Designing a minibinder against a PRC-barrel domain protein

The target is a PRC-barrel domain containing protein from unclassified Alphaproteobacteria.

Target sequence: MPSAKLRAATILHAFERAEAELVGKAVVLTDGKAGTVESVSLDELHGLRISIAGHDGKWPVSTIKLVQK

Starting binder sequence: EEEEEDDEAVLKRTAAVLTLAAILIKGGEEAAERYLASNDDDDADDILELARELKEAMSPDDIDAIRNIGPGVDILSAIKSALRSIINDDD

Co-folded model of the target and the binder:
């Protein structure tokens, strides 16, 4: 039976790896604006959102498109 | 041949588990069920099971820390800290 320790480790490590690969990437928002991912945030009302360098808002990750690797 | 996990997909899936754990902590089971019902995720039952297990493993102090964060305020650091505590909780 997998332990909560193993599950927590799997989830945290996968999240942090994916987060690290996303921060710094160029993205295009649904309104056509482009920017660089500055950070991610998470809350219980909105789930995962990102902040874009030079912009004040936060965007659901589903509303952005990666421009390149 | 290249077989790489899509980082966006991994992030979204892991974030769904963490978000649901936060919903369970702050809003209870009914709020979590509403969240899942509004998402067309084929893995919804698996995500909920994981979120429950993570919440069940958290210390009361970590639960309180998350609950004390206001609605819609970024909880990522707090939930990461709670997970780290679970991972290291053999002391």
């Amino acid at each position: 039976m997998p332990s909560a320790k193993l599950r927590a480790a799997t989830i945290l490590h996968a999240f942090e790896r994916a987060e690290a690969e996303l921060v710094g990437k160029a993205v295009v928002l649904t309104d056509g604006k482009a920017g660089t991912v500055e950070s991610v945030s998470l809350d219980e009302l909105h789930g995962l959102r990102i902040s874009i360098a030079g912009h004040d808002g936060k965007w659901p990750v589903s509303t952005i498109k990666l421009v390149q690797k | 041949e290249e077989e790489e996990e899509d980082d966006e997909a991994v992030l979204k899936r892991t974030a769904a588990v963490l978000t649901l754990a936060a919903i369970l902590i702050k809003g209870g089971e009914e709020a979590a069920e509403r969240y899942l019902a509004s998402n067309d995720d084929d893995d919804a039952d698996d995500i909920l099971e994981l979120a429950r297990e993570l919440k069940e493993a958290m210390s009361p102090d970590d639960i309180d820390a998350i609950r004390n964060i206001g609605p819609g305020v970024d909880i990522l650091s707090a939930i990461k800290s709670a997970l780290r505590s679970i991972i290291n909780d053999d002391d």

Every structure and every verdict on binding here comes from computation, not from experiment.

Q: Round 1 tries Val10Thr/Glu53Lys. In the binder, Val10 of helix 1 rests on target Ala14 and Ala18, while Glu53 of helix 3 forms a salt bridge with target Arg7. Does the variant gain or lose predicted affinity?

A: Neither; predicted affinity is conserved, and the starting binder remains the working design. Thr10, similar in shape to valine, touches the same alanines. Lys53 still lies against target Arg7 without the salt bridge, a loss perhaps offset by a new bridge between binder Glu4 and target Lys25.

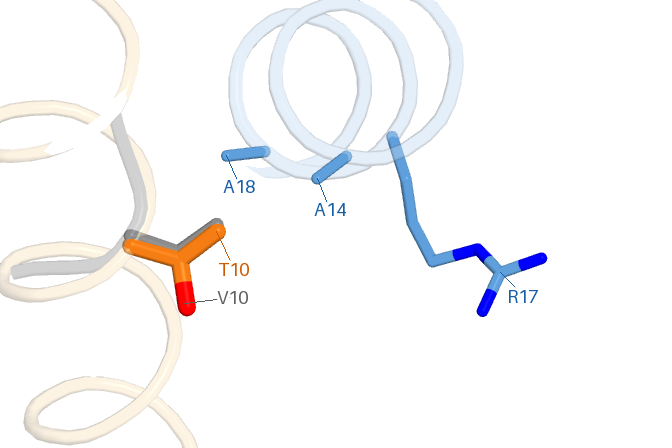
Val10Thr is shown with the old side chain in gray, the new one in orange, and target Ala14, Arg17 and Ala18 in blue. Only one of the repeated predictions is pictured each time, with dashes for its possible hydrogen bonds; a bond that most other predictions lack is treated as absent in the text.

Q: Round 2 makes Thr14Tyr/Ala15Ser/Pro71Met/Ile87Phe. Binder Thr14 touches target Ile11, Ala14 and Phe15, and binder Ala15 meets target Leu48. The binder's loop residue Pro71 grazes target Glu44 and Leu45, and its Ile87, in helix 5, covers target Ala8, Ala9 and Leu12. Does predicted binding rise?

A: No, the prediction stays flat, and the mutations are dropped. Met71 settles against target Glu44 and Leu45, Phe87 adds target Lys5, and Ser15 keeps its partner, but Tyr14 loses target Phe15. Gains and losses may cancel.

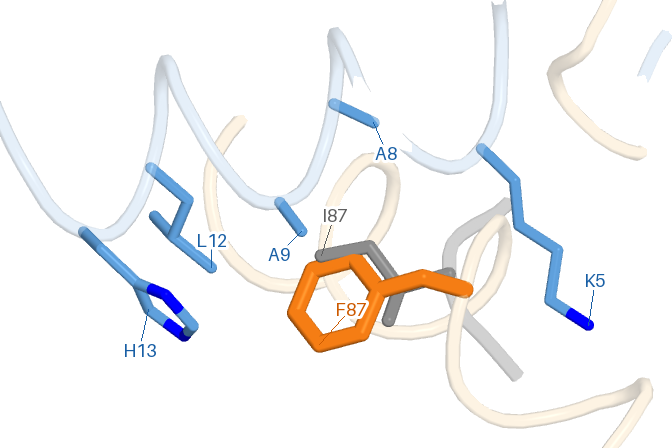
Ile87Phe is shown with target Lys5, Ala8, Ala9 and Leu12.

Q: Round 3 brings Glu1Ser/Asp7Met/Asp74Asn/Leu83Ile. Binder Glu1 has no steady contact, while Asp7 pairs with target Arg17 but sits near the like-charged target Glu21. The binder's loop residue Asp74 touches target Ser41 and hydrogen-bonds to the backbone of target Leu42, and its Leu83 meets target Leu12. Is this likely to harm binding?

A: No, it is predicted to be beneficial, and this becomes the working design. Met7 lies across target Ala18, Glu21 and Leu22, and Ile83 adds target Ala8. Asn74 keeps the old contacts, and Ser1 stays free. Trading charge repulsion for nonpolar contact plausibly helps, though no mutation is tested alone.

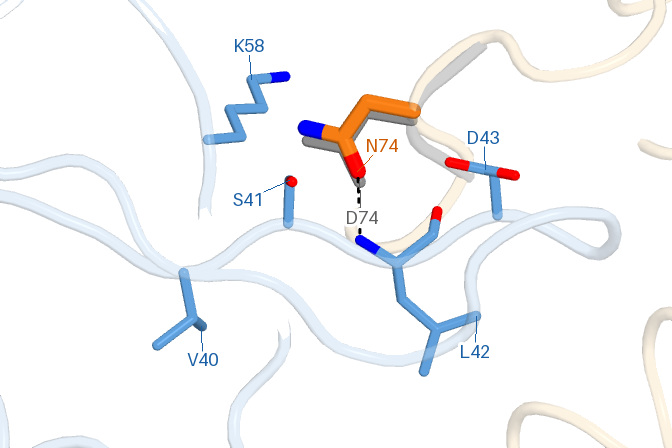
Asp74Asn is shown with target Ser41, Leu42 and Asp43.

Q: Round 4 alters binder Ala31, in helix 2 with no steady contact, and Glu53, which touches target Ala4 and bridges to target Arg7. What happens to predicted binding with Ala31Arg/Glu53Ser?

A: Nothing really; the prediction is roughly unchanged, and the working design stands. Arg31 only brushes target Glu44 and Leu45. Ser53 hydrogen-bonds to target Arg7, so the salt bridge seems dispensable.

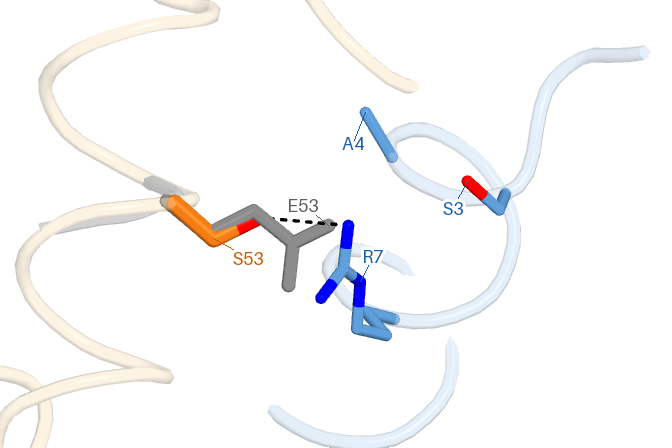
Glu53Ser is shown with target Ser3, Ala4 and Arg7.

Q: Round 5 tests Glu4Ser/Asn74Asp. Binder Glu4, early in helix 1, skims target Gln68, and binder Asn74 holds target Ser41 and Leu42. Is predicted affinity gained or lost?

A: Neither; computed affinity is conserved, and neither mutation is kept. Ser4 touches target Leu66. Asp74 retains the hydrogen bond to the target Leu42 backbone, probably because acid and amide can both accept it.

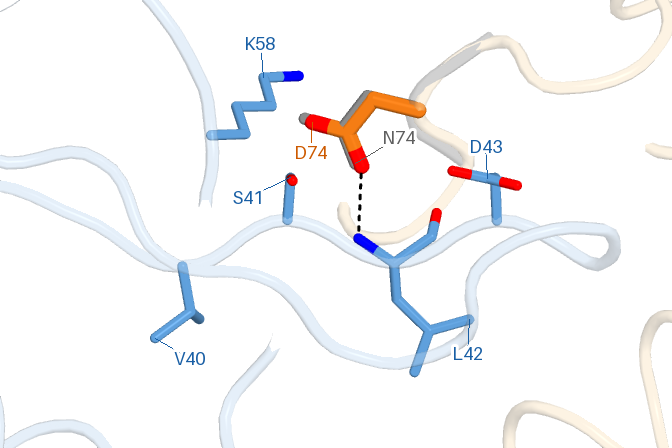
Asn74Asp is shown with target Ser41, Leu42 and Asp43.

Q: Round 6 enlarges two binder residues in helix 1: Val17, which rests on target Ile11, and Ala22, which just reaches target Glu44. Does predicted binding rise after Val17Trp/Ala22Leu?

A: No, it is predicted to fall, so both are discarded. Trp17 still meets target Ile11, and Leu22 presses on target Leu42, Asp43 and Glu44. However, binder Leu18 loses target Leu42, and binder Gly72 loses its backbone hydrogen bond to target Glu44. The added bulk may displace these neighbors.

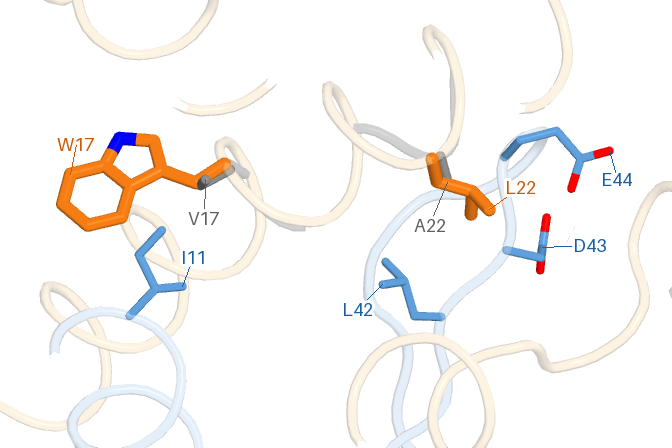
Val17Trp/Ala22Leu is shown with target Ile11, Leu42, Asp43 and Glu44.

Q: Round 7 tries Ala57Glu/Leu76Phe. Binder Ala57, in helix 3, grazes target Ala4, and binder Leu76, in helix 5, nestles among target Phe15, Val40 and Leu42. Is this likely to harm binding?

A: Yes, the predicted harm is large, and the working design stays. Glu57 touches target Ala4, and Phe76 additionally reaches target Glu19, Ser41 and Leu48. Meanwhile binder Leu11 loses target Leu48, and binder Val10 and Thr14 lose target Ala14. The ring may crowd helix 1, although Glu57 could also contribute.

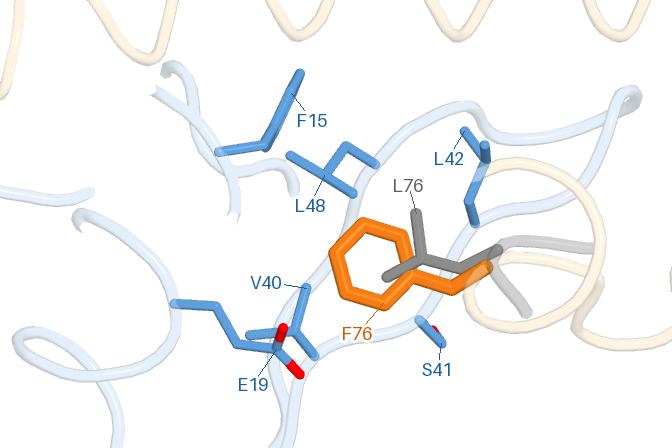
Leu76Phe is shown with target Phe15, Val40, Leu42 and Leu48.

Q: Round 8 returns to binder Glu4, which skims target Gln68, and binder Met7, which spans target Ala18, Glu21 and Leu22. What happens to predicted binding with Glu4Leu/Met7Ile?

A: Very little changes in the prediction, and the pair is not kept. Leu4 reaches target Ile64, Lys65 and Leu66, while the shorter Ile7 gives up target Leu22, possibly an even trade.

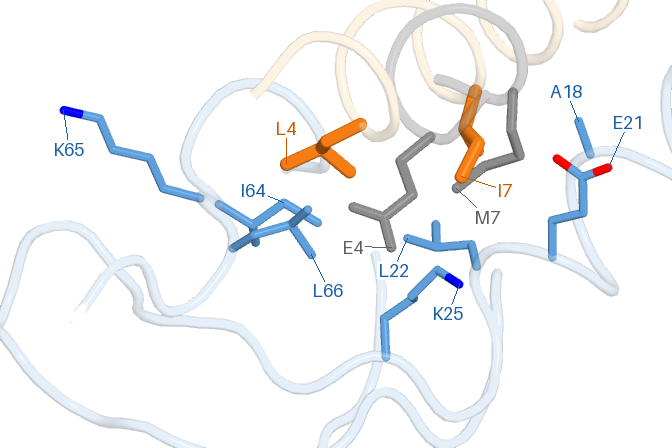
Glu4Leu/Met7Ile is shown with target Ala18, Glu21, Leu22, Ile64 and Leu66.

Q: Round 9 makes Glu8Met/Glu53Ser. Binder Glu8, in helix 1, hardly reaches target Ile64, and binder Glu53 contacts target Ala4 and Arg7. Does the variant gain or lose predicted affinity?

A: It gains predicted affinity and becomes the working design. Met8 lies against target Ile64 and Leu66, while Ser53 only brushes target Arg7. Since Glu53Ser was part of a neutral pair in round 4, the likelier cause is methionine, whose flexible, nonpolar chain suits these hydrophobic strand residues.

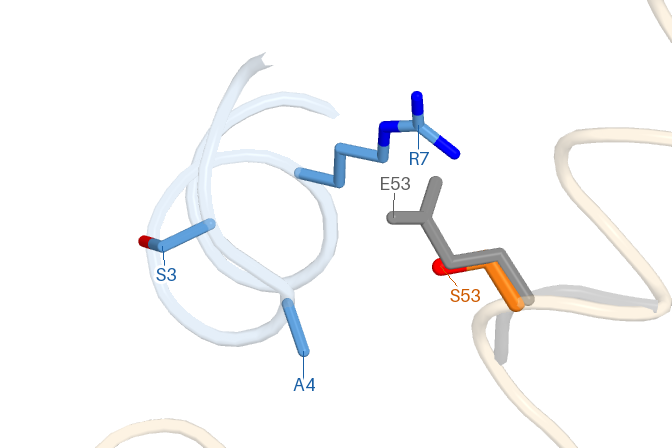
Glu53Ser is shown beside target Ser3, Ala4 and Arg7.

Q: Round 10 tests Met8Ser/Val73Ala/Lys80Arg/Ile83Leu. Binder Met8 covers target Ile64 and Leu66, and binder Val73 skims target Leu42 and Asp43. In the binder's helix 5, Lys80 lies along target Leu12 and Phe15 and bridges to target Glu16 and Glu19, while Ile83 touches target Ala8 and Leu12. Does predicted binding rise?

A: No, it is predicted to fall sharply, and the set is dropped. Ser8 has no steady contact, Ala73 remains marginal, and Leu83 loses target Ala8. Arg80 keeps the salt bridges but not lysine's nonpolar contacts. Thinner hydrophobic contact at several sites is a likely cause.

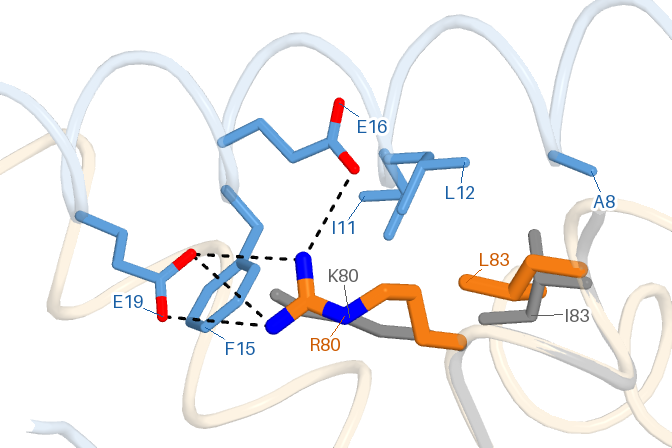
Lys80Arg/Ile83Leu is shown with target Ala8, Leu12, Phe15, Glu16 and Glu19.

Q: Round 11 tries Leu11Phe/Ile83Leu. Binder Leu11, in helix 1, sits among target Phe15, Ala18 and Leu48, and binder Ile83 meets target Ala8 and Leu12. Is this likely to harm binding?

A: Yes, it is predicted to be harmful, and the working design stands. Phe11 adds target Glu19, Leu22, Val40 and Val61, but binder Met7 loses target Leu22 and binder Leu18 loses target Leu42. The ring may gain room at its neighbors' expense, though Leu83 also gives up target Ala8.

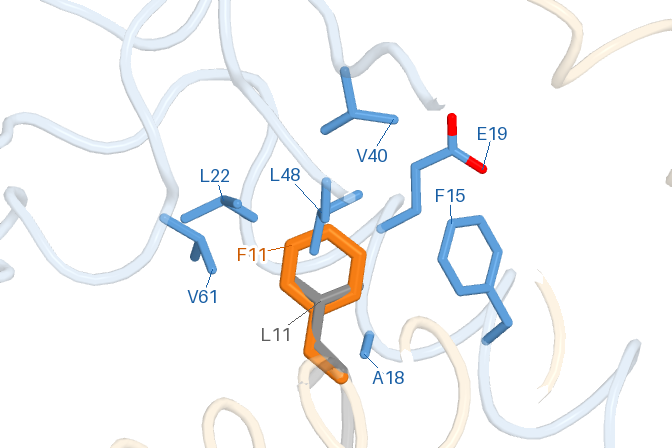
Leu11Phe is shown with target Phe15, Leu22, Val40, Leu48 and Val61.

Q: Round 12 brings Ala15Val/Leu18Gln/Lys80Glu/Arg84Ile. Binder Ala15 touches target Leu48, and binder Leu18 rests on target Phe15 and Leu42. Binder Lys80 and Arg84 both pair with target Glu16, the lysine also with target Glu19. What happens to predicted binding?

A: It gets much weaker in the prediction, and nothing is kept. The binder cannot be placed reliably, so new contacts are unknown. Plausibly, Glu80 repels the target's glutamates, Ile84 cannot pair with them, and Gln18 is too polar for its site.

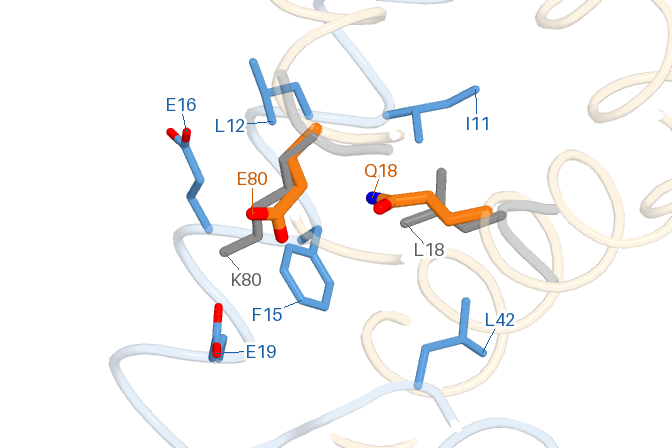
Leu18Gln/Lys80Glu is shown with target Phe15, Glu16, Glu19 and Leu42.

Q: Round 13 makes Glu4Asp/Leu11Ile/Lys12Ile/Asp90Leu. Binder Glu4 now touches target Leu66, and binder Leu11 meets target Phe15, Ala18 and Leu48. Binder Lys12 leans on target Val61, and binder Asp90 pairs with target Lys5. Is predicted affinity gained or lost?

A: Neither; modelled affinity is conserved, and the working design is unchanged. Ile11 keeps leucine's partners and adds target Glu19, suggesting that an aliphatic chain of equal size fits. Asp4 gains a salt bridge to target Lys25, while Ile12 only grazes target Val61 and Leu90 loses steady contact.

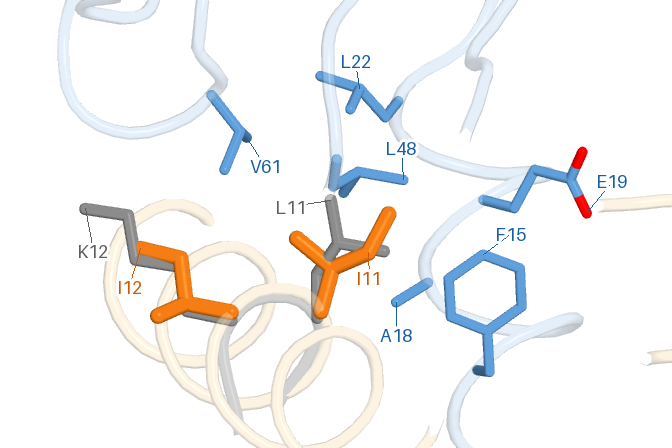
Leu11Ile/Lys12Ile is shown with target Phe15, Ala18, Leu48 and Val61.

Q: Round 14 tests Met8Glu/Leu11Tyr/Leu54Tyr/Asn74His. In the binder, Met8 covers target Ile64 and Leu66, Leu11 sits by target Phe15 and Leu48, Leu54 of helix 3 touches target Ala8 and Ile11, and Asn74 bonds to the target Leu42 backbone. Does predicted binding rise?

A: No, it is predicted to fall steeply, and the set is discarded. No dependable arrangement of the complex emerges, so contacts cannot explain it. Losing methionine and forcing larger, partly polar rings into leucine sites may both contribute.

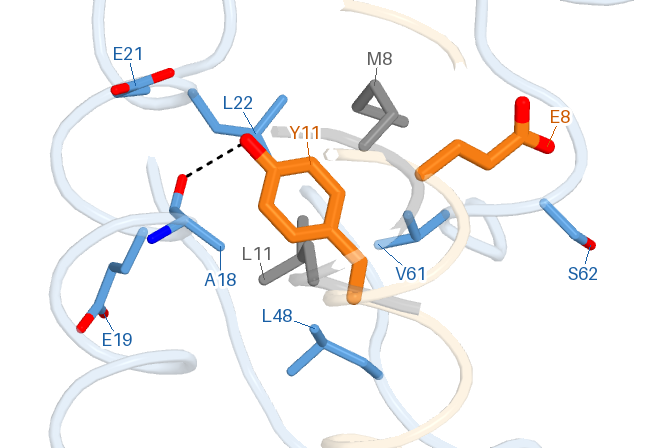
Met8Glu/Leu11Tyr is shown with target Ala18, Leu22, Leu48 and Val61.

Q: Round 15 tries Leu11Phe/Leu50Ile. Binder Leu11 contacts target Phe15, Ala18 and Leu48, and binder Leu50, in helix 3, rests on target Ile11. Is this likely to harm binding?

A: Yes, harm is predicted, and the working design stays. Ile50 adds target Arg7, while binder Leu54 loses target Ile11. Phe11 spreads as in round 11, again separating binder Met7 from target Leu22 and binder Leu18 from target Leu42. The repeated pattern suggests that the ring is too large.

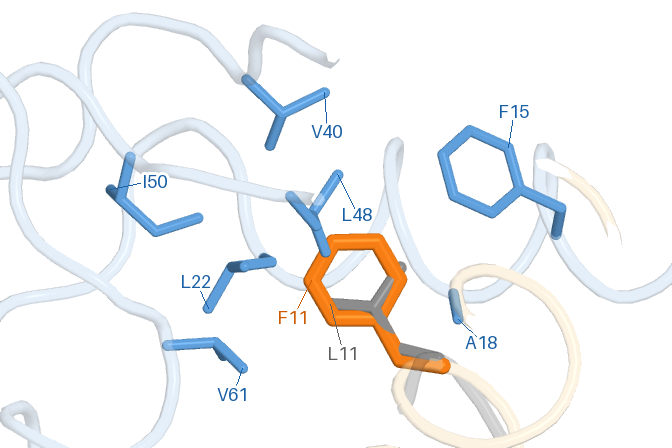
Leu11Phe is shown with target Phe15, Ala18, Leu22, Val40 and Leu48.

Q: Round 16 makes Leu11Asn/Glu49Tyr/Ser53Glu/Asn74Leu. In the binder, Leu11 sits among target Phe15, Ala18 and Leu48, Glu49 has no steady partner, Ser53 brushes target Arg7, and Asn74 holds target Ser41 and Leu42. What happens to predicted binding?

A: It is predicted to get far weaker, and the mutations are dropped. Asn11 scarcely reaches target Phe15, and Leu74, whose side chain cannot hydrogen-bond, loses steady contact. These losses probably outweigh the salt bridge that Glu53 restores with target Arg7, which Tyr49 merely grazes.

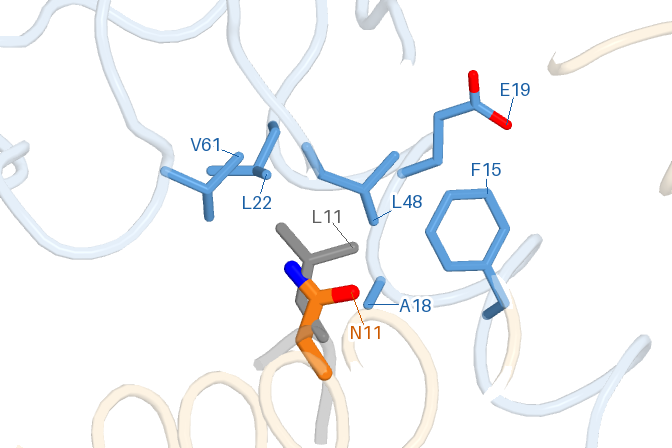
Leu11Asn is shown with target Phe15, Ala18 and Leu48.

The best design overall is the one from round 9, which carries Glu1Ser/Asp7Met/Glu8Met/Glu53Ser/Asp74Asn/Leu83Ile and is predicted to bind far better than the start.

Final binder sequence: SEEEEDMMAVLKRTAAVLTLAAILIKGGEEAAERYLASNDDDDADDILELARSLKEAMSPDDIDAIRNIGPGVNILSAIKSAIRSIINDDD

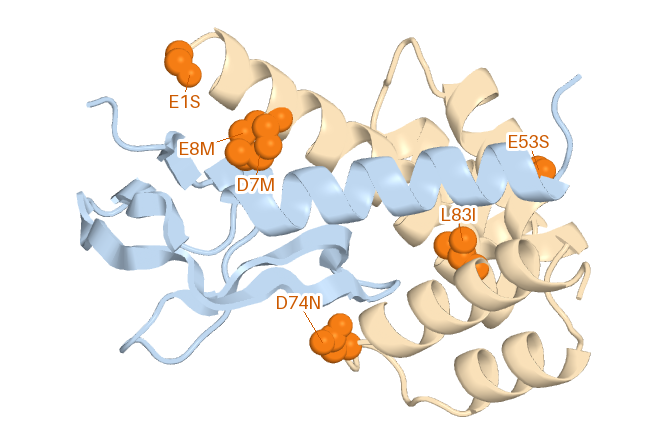
The final complex is shown with the target in pale blue, the binder in pale orange, and side chains that differ from the start as orange spheres.

The predictions favor a binder whose helix 1 presents nonpolar side chains of moderate size: Met7 against target Ala18 and Leu22, Met8 against target Ile64 and Leu66, leucine or isoleucine at position 11 against target Phe15 and Leu48, and Leu18 against target Phe15 and Leu42. In helix 5, they favor Leu76 on the same patch, Ile83 and Ile87 over target Ala8 and Leu12, and positive Lys80 and Arg84 facing the target's glutamates. Binder position 74 takes asparagine or aspartate to hydrogen-bond with the target Leu42 backbone, whereas the salt bridge to target Arg7 appears optional.

Although the mutations came in groups, the predictions argue against aromatic rings at binder positions 11 and 76, added bulk at 17 and 22 together, polar residues at 8, 11 and 18, and negative charge at 80. They favor extending nonpolar contact at the edge of the interface while preserving the fit at its center.